A tyrosine on a loop of the target, an MmcQ/YjbR family DNA-binding protein, was the most distinctive residue of the site addressed by a 69-residue helical minibinder. The site also included a tryptophan on another loop, several strands and a few basic side chains. All structures and outcomes described here came from computation, and no affinity was measured.

Target sequence: MTRQAKHGLSAAQLDALCGHWPGVSRDTKWGVDRVFSVGSKMFAVMPSDGSEGGRLSCKVADQRFLELTDQPGIIPAPYLARAHWISIVEPQRFATAELEAFVLDAYTLVRAKLTKKLQAALGPLPTVKARK

Starting binder sequence: MSLAERNKQEILSMAREVFRANGFSEDELRTFERFVEFAFRESPHPAPYLYAYLQDLDDAREMIEEFRQ

The two are predicted to dock like this:
């Protein structure tokens, strides 16, 4: 019985979460970085091999940036503070559901920057099951 | 060539292609190239973050203006 995926988020879990979302593609870049993109624009990055403590970097809403980067375990993504990316350097401090919500928000934000034609072609936004 | 050096050269090559195709001046490109050198000097793994600028050129223009001064 495996019930202890309460904290953190592995690359396999991230792939299972968002790999089927409309318009998502996955790639490995810069060695071991697993890169998740919508419409060829990345929204989340993490090492595929668990290195760097399993850090997860993703886009966040402009108005949330300062509050999130004040939290232990979250820093501004290096050189991307202006673009409002964060790096969750201690993912084990967070419930898996919280990390999944960050990923959905990142996907939604980046998707909203795609052309209106492409956004319409992708259909409705996906959901993360909040009731379990 | 180290992984870091290969990643840096990939980013520089992409920047030249993308920026020239999108109306960046040579001065703007040189500024971004200096930012790339700075980032690789100051961080062990800046490539994902530098790549993010190449996918959002409004952000890249703003960073270039700030880094210039």
């Amino acid at each position: 019985m495996t019930r202890q995926a309460k904290h953190g988020l592995s690359a396999a879990q991230l792939d299972a979460l968002c790999g089927h979302w409309p318009g998502v593609s996955r790639d490995t870049k810069w060695g071991v970085d697993r890169v998740f993109s919508v419409g060829s624009k990345m929204f989340a990055v993490m090492p595929s091999d668990g290195s760097e403590g399993g850090r997860l970097s993703c886009k966040v809403a402009d108005q949330r940036f300062l509050e999130l980067t004040d939290q232990p375990g979250i820093i501004p993504a290096p050189y991307l503070a202006r673009a409002h990316w964060i790096s969750i350097v201690e993912p084990q401090r967070f419930a898996t559901a919280e990390l999944e919500a960050f990923v959905l928000d990142a996907y939604t934000l980046v998707r909203a920057k795609l052309t209106k034609k492409l956004q319409a072609a992708l259909g409705p936004l996906p959901t993360v099951k909040a009731r379990k | 060539m180290s992984l870091a050096e290969r990643n840096k050269q990939e980013i520089l090559s992409m920047a030249r292609e993308v920026f020239r195709a999108n109306g960046f001046s040579e001065d703007e490109l040189r500024t971004f190239e200096r930012f790339v050198e700075f980032a690789f000097r100051e961080s062990p793994h800046p490539a994902p973050y530098l790549y993010a600028y190449l996918q959002d050129l409004d952000d890249a223009r703003e960073m270039i203006e700030e880094f210039r001064q």

In the starting model, the binder's helix 2, the following loop and helix 3 gathered around target Tyr79, while helices 1 and 3 met target Trp30. Acidic residues later in the binder formed salt bridges with target Lys113 and Arg82. Each mutant of the binder was made from the running best and compared with it.

The first mutant combined Tyr51Phe in helix 3 with Asp59Glu in helix 4. Tyr51 had rested against target Trp30 and Met42, and Asp59 against target Ala83. The pair ranked better and became the running best. Phe51 kept its partners and added target Lys29, while Glu59 stayed on Ala83. Binder Ile11 also reached Trp30, and binder Gln55 traded its packing on Met42 for a hydrogen bond to the backbone of target Ser40. Closer packing around Trp30 may have helped, but neither mutation could be credited alone.

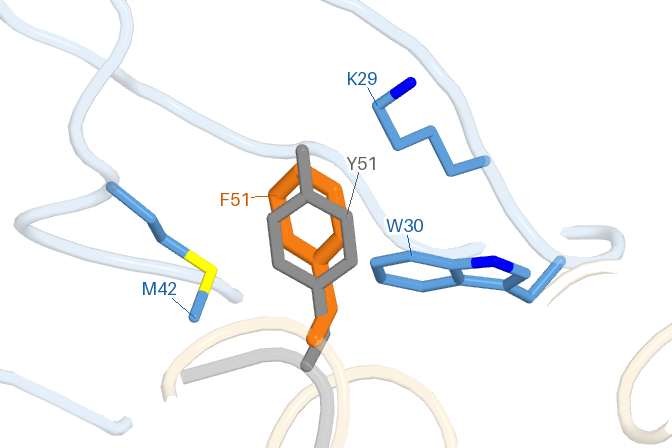
Tyr51Phe is shown with the old side chain in gray, the new one in orange, and target Lys29, Trp30 and Met42 in blue. Only one of the repeated predictions is pictured each time, with dashes for its possible hydrogen bonds; only those that persist from model to model count as bonds in the text.

Asn7Thr altered a helix 1 residue that lay against target Trp30 and hydrogen-bonded to its backbone. The calculation disfavored this mutant and gave no reliable placement for it. The shorter, branched threonine probably could not reach the backbone as the amide had.

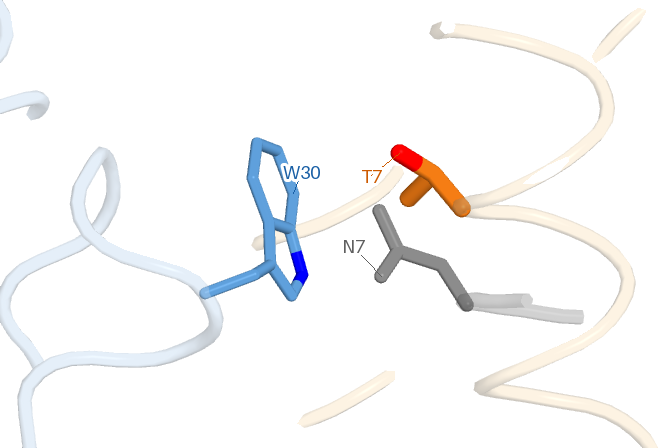
Asn7Thr is shown beside target Trp30.

In the loop after helix 2, Ser43Ile replaced a serine that touched target Tyr79 and formed a hydrogen bond with it. Predicted affinity decreased, and the binding mode became uncertain. Isoleucine removed the hydroxyl and added bulk where there may have been little room.

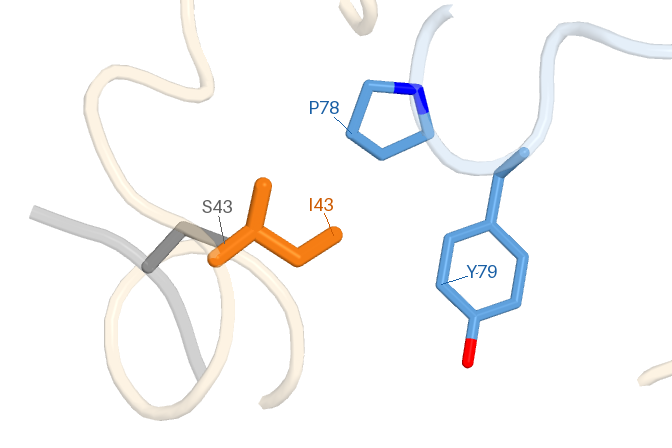
Ser43Ile is shown with target Pro78 and Tyr79.

Phe51Leu exchanged the ring lying against target Lys29, Trp30 and Met42 for an aliphatic side chain. The mutant ranked far worse. No dependable complex emerged, but the result suggested that hydrophobicity alone could not replace a broad, flat ring.

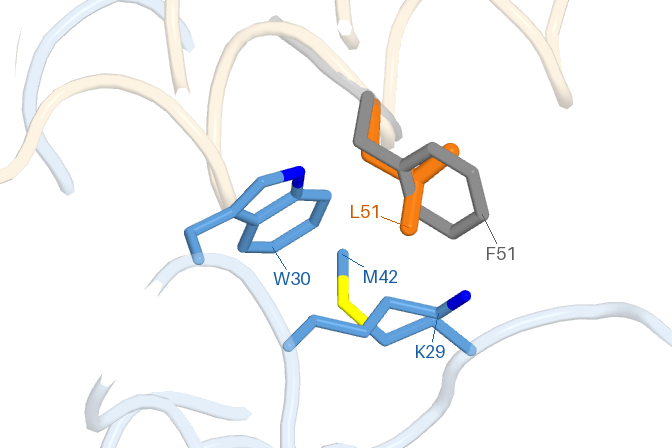
Phe51Leu appears among target Lys29, Trp30 and Met42.

Ser43Leu returned to the serine bonded to target Tyr79, this time with a side chain branching farther from the backbone. It underperformed in silico and could not be positioned with confidence. Since leucine and isoleucine both fell short, their size or lack of a hydroxyl seemed a likelier cause than the site of branching.

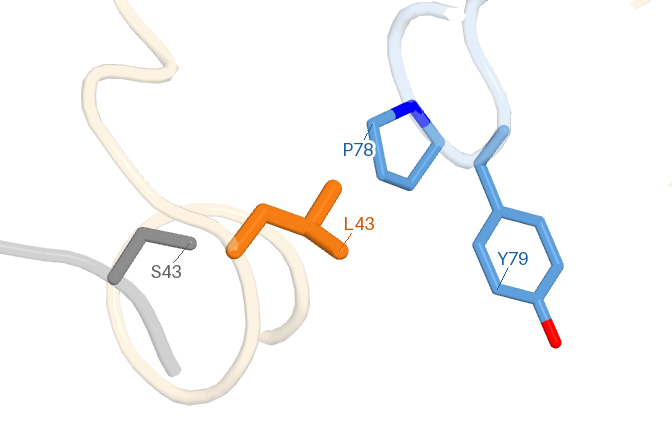
Ser43Leu is shown with target Pro78 and Tyr79.

Phe51Ile put a β-branched residue in place of the ring contacting target Lys29, Trp30 and Met42. This was predicted to diminish binding, and the pose was left unresolved. Like leucine, isoleucine presumably covered too little of the patch.

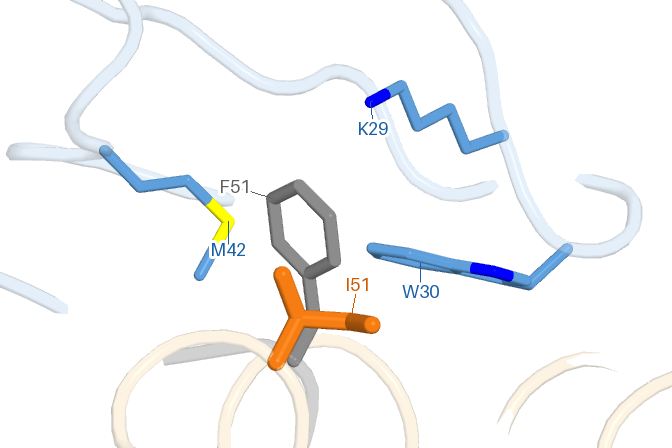
Phe51Ile appears among target Lys29, Trp30 and Met42.

Tyr49Phe removed the hydroxyl from a helix 3 residue that hydrogen-bonded to target Ser57 and packed against it and target Ala77, Pro78 and Leu80. The ranking was essentially unchanged, and the mutation was not retained. Phe49 lost the bond but kept the packing and added target Arg55 and Tyr79, while binder His45 switched from target Asp33 to Glu52. The ring apparently mattered more than its hydroxyl, although the new contacts may have offset a loss.

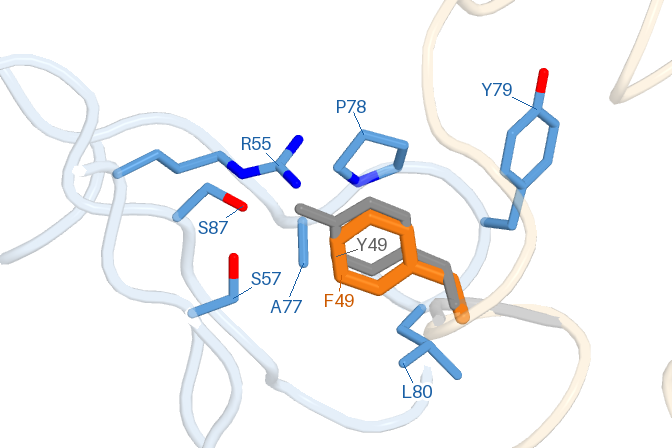
Tyr49Phe is shown with target Arg55, Ser57, Ala77, Pro78, Tyr79, Leu80 and Ser87.

One helical turn along, Tyr53Phe made the same substitution at a residue that hydrogen-bonded to the backbone of target Tyr79 and leaned on target Leu80. This mutant ranked worse. The ring still met Leu80, but the bond was gone, and other contacts lapsed, including binder Pro46 with Tyr79 and binder Ile11 with target Trp30. This hydroxyl probably helped hold the binder in register with the target loop.

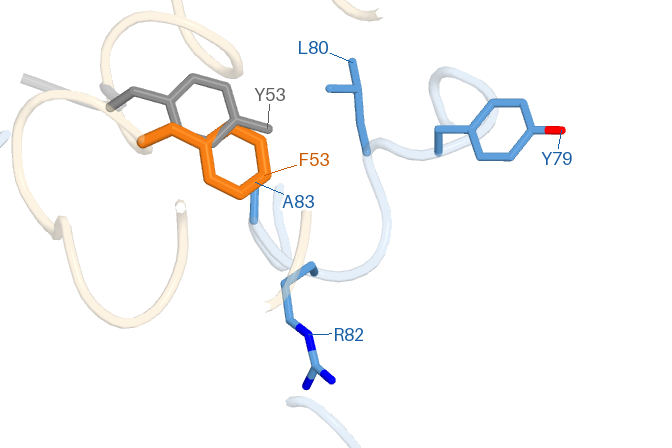
Tyr53Phe is shown with target Tyr79, Leu80, Arg82 and Ala83.

Glu42Ala shortened a helix 2 residue that only grazed target Tyr79. The calculation disfavored it. Alanine was just as peripheral, while binder Gln55 lost its bond to the backbone of target Ser40 and regained packing on target Met42. These small shifts did not clearly explain the result.

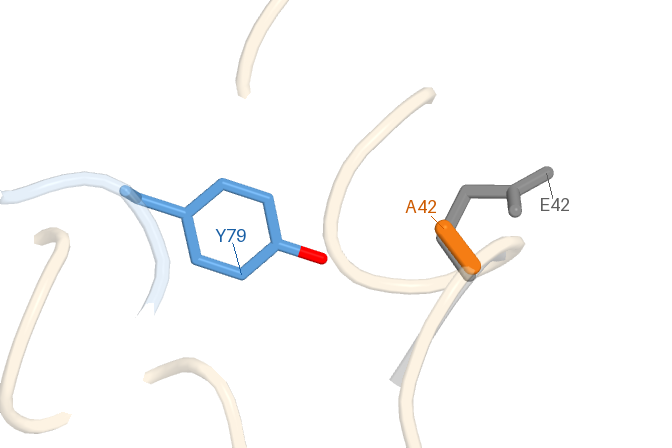
Glu42Ala is shown beside target Tyr79.

Asn7Glu introduced a longer, charged side chain where the asparagine met target Trp30 and its backbone. Predicted affinity decreased sharply, with no trustworthy pose. A carboxylate cannot donate a hydrogen bond as an amide can, so this result and the threonine mutant together suggested that both length and chemistry mattered here.

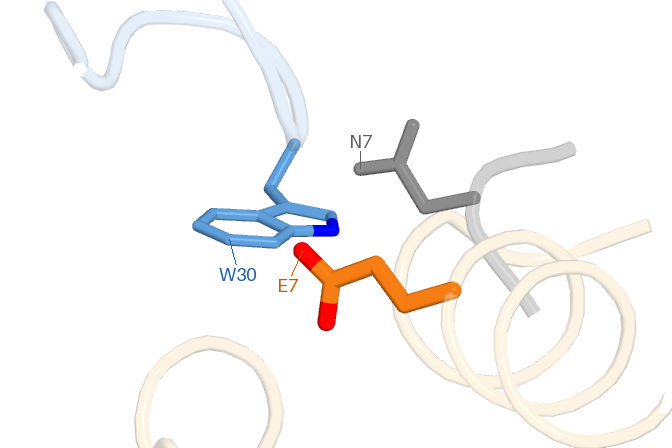
Asn7Glu is shown beside target Trp30.

In helix 2, Phe38Leu replaced a ring that lay against target Tyr79. The mutation was predicted to boost binding and was carried forward. Leu38 itself made no persistent contact with the target. Binder Glu42 took over from binder Ser43 in hydrogen-bonding to Tyr79, and binder Tyr49 ceased to pack on target Ser57. The benefit was probably indirect, perhaps because the smaller residue let Tyr79 settle differently against helix 2.

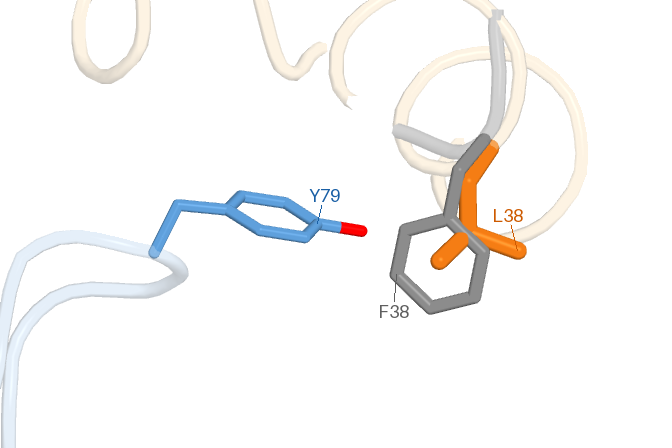
Phe38Leu is shown with target Tyr79.

Gln55Thr changed the end of helix 3, where the glutamine hydrogen-bonded to the backbones of target Ser40 and Met42 and held target Lys41 through packing and a bond from its own backbone. The mutant ranked far better and became the running best. Thr55 kept the Lys41 and Met42 interactions without the Ser40 bond. Binder Phe51 gained contact with target Val35, while binder Tyr49 lost its bond to target Ser57. Reaching the same backbone with a shorter, less flexible side chain may have drawn helix 3 closer to the target's strands.

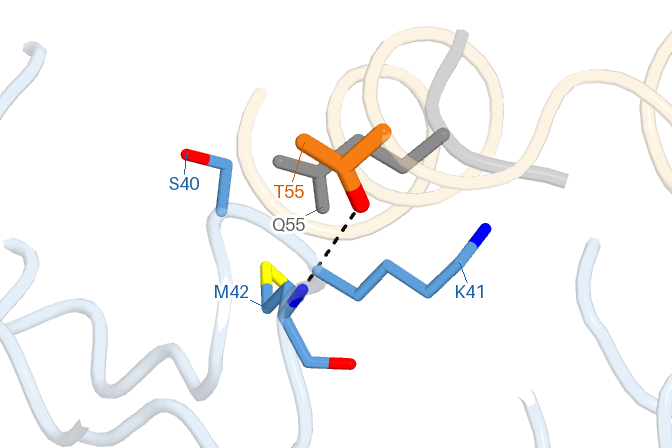
Gln55Thr appears alongside target Ser40, Lys41 and Met42.

Ala39Lys lengthened a helix 2 residue that sat against target Tyr79 and hydrogen-bonded to it through the binder backbone. The calculation strongly disfavored the mutant and found no convincing arrangement of the complex. A space suited to a methyl group probably could not accept a long, charged chain.

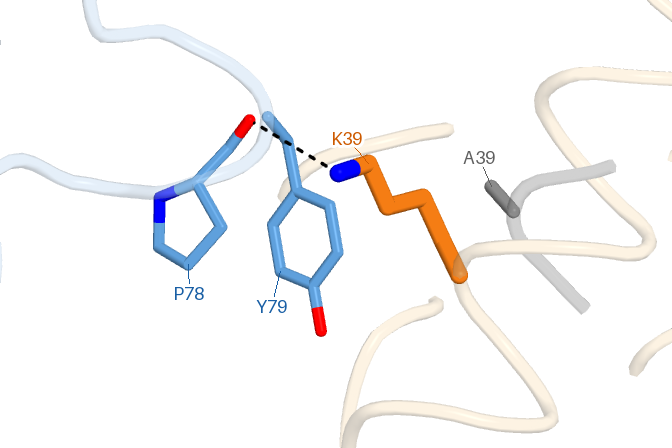
Ala39Lys is shown with target Pro78 and Tyr79.

Glu10Phe and Asp56Ala were introduced together. Glu10, in helix 1, had only brushed target Trp30, whereas Asp56, in the loop after helix 3, formed a salt bridge with target Lys113. The pair underperformed in silico by a wide margin, and its placement was uncertain. Loss of the salt bridge, crowding near Trp30, or both could have been responsible.

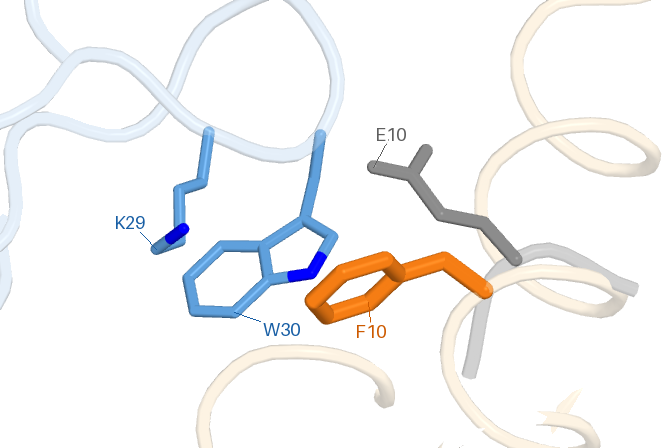
Glu10Phe is shown with target Lys29 and Trp30.

Another double mutant joined Tyr53Leu with Asp56Glu, altering the tyrosine that engaged target Leu80 and the Tyr79 backbone, and the aspartate paired with target Lys113. Predicted affinity decreased greatly. Glu56 kept the salt bridge, added one to target Lys59, hydrogen-bonded to target Trp85 and touched target Ala83. Leu53 still met Leu80 but lacked the backbone bond, and binder Glu42 and Ser43 lost interactions with Tyr79. Given the Tyr53Phe result, disruption around Tyr79 plausibly outweighed the new contacts, though Glu56 was never tested alone.

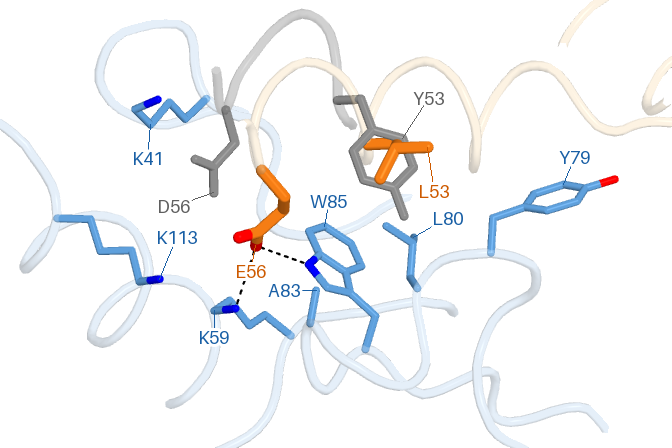
Asp56Glu and Tyr53Leu are shown with target Lys41, Lys59, Tyr79, Leu80, Ala83, Trp85 and Lys113.

His45Asn was paired with Phe51Tyr. The loop histidine touched and hydrogen-bonded to target Asp33, and Phe51 contacted target Lys29, Trp30, Val35 and Met42. The mutant ranked about level with the running best, which was kept. Asn45 preserved the bond without the packing, and Tyr51 retained all the ring's partners. Each mutation seemed to conserve the essential interaction, although opposing effects could not be excluded.

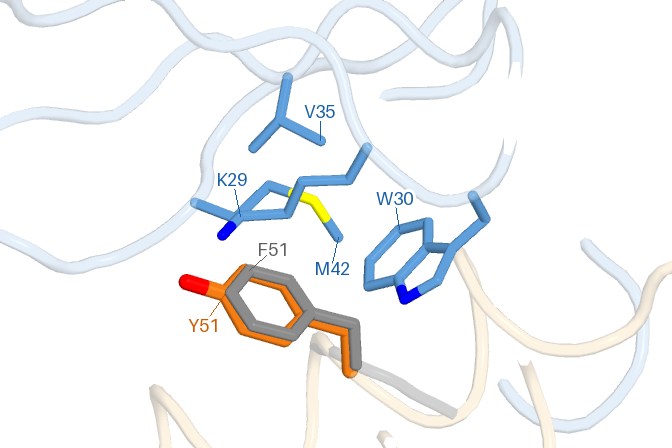
Phe51Tyr appears among target Lys29, Trp30, Val35 and Met42.

Phe51Ile was then repeated in the binder carrying Leu38 and Thr55, where the ring reached target Val35 as well as Lys29, Trp30 and Met42. It was predicted to diminish binding severely. Ile51 retained only Trp30 and Met42, binder Thr55 lost its bond to Met42, and binder His45 left target Asp33. Gains elsewhere, including helix 1 contacts with Trp30, did not compensate. The ring therefore appeared both to span the patch and to support nearby polar contacts.

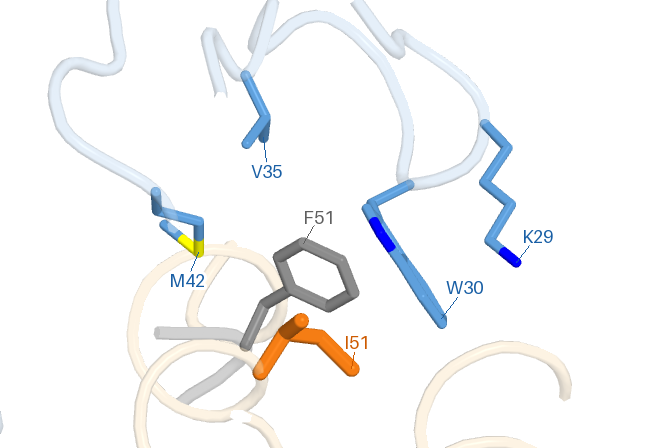
Phe51Ile appears among target Lys29, Trp30, Val35 and Met42.

The best design overall carried Phe38Leu, Tyr51Phe, Gln55Thr and Asp59Glu. It ranked far better than the starting binder, and its interface was predicted with confidence.

Final binder sequence: MSLAERNKQEILSMAREVFRANGFSEDELRTFERFVELAFRESPHPAPYLFAYLTDLDEAREMIEEFRQ

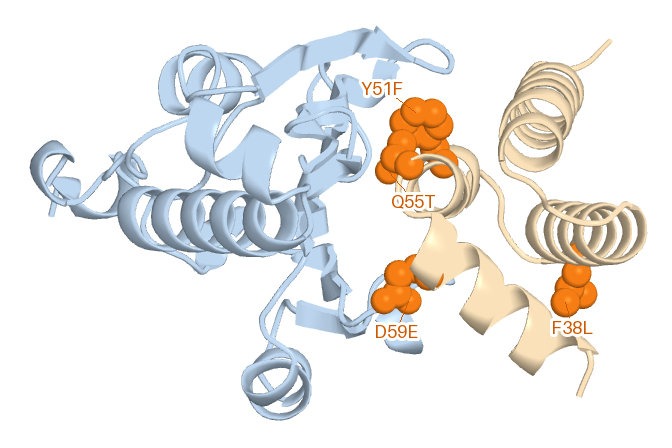
The whole final complex is shown with the target in pale blue, the binder in pale orange and the side chains that differ from the start as orange spheres.

Taken together, the predictions favored a binder that fitted closely around both of the target's aromatic loop residues. Around target Tyr79, this meant small residues at binder positions 39 and 43, glutamate at 42, leucine rather than phenylalanine at 38, and a tyrosine at 53 whose hydroxyl reached the target backbone. Position 49 accepted either tyrosine or phenylalanine. Around target Trp30 and Met42, the predictions favored asparagine at binder position 7, an aromatic ring at 51 and a compact hydrogen-bonding threonine at 55. The best design also kept a hydrogen bond from position 45 to target Asp33, and acids at 56 and 66 facing target Lys113 and Arg82, although their separate contributions were not established. The changes to avoid, by these calculations, were aliphatic residues at 51, bulk at 39 or 43, threonine or glutamate at 7, alanine at 42 and loss of the hydroxyl at 53.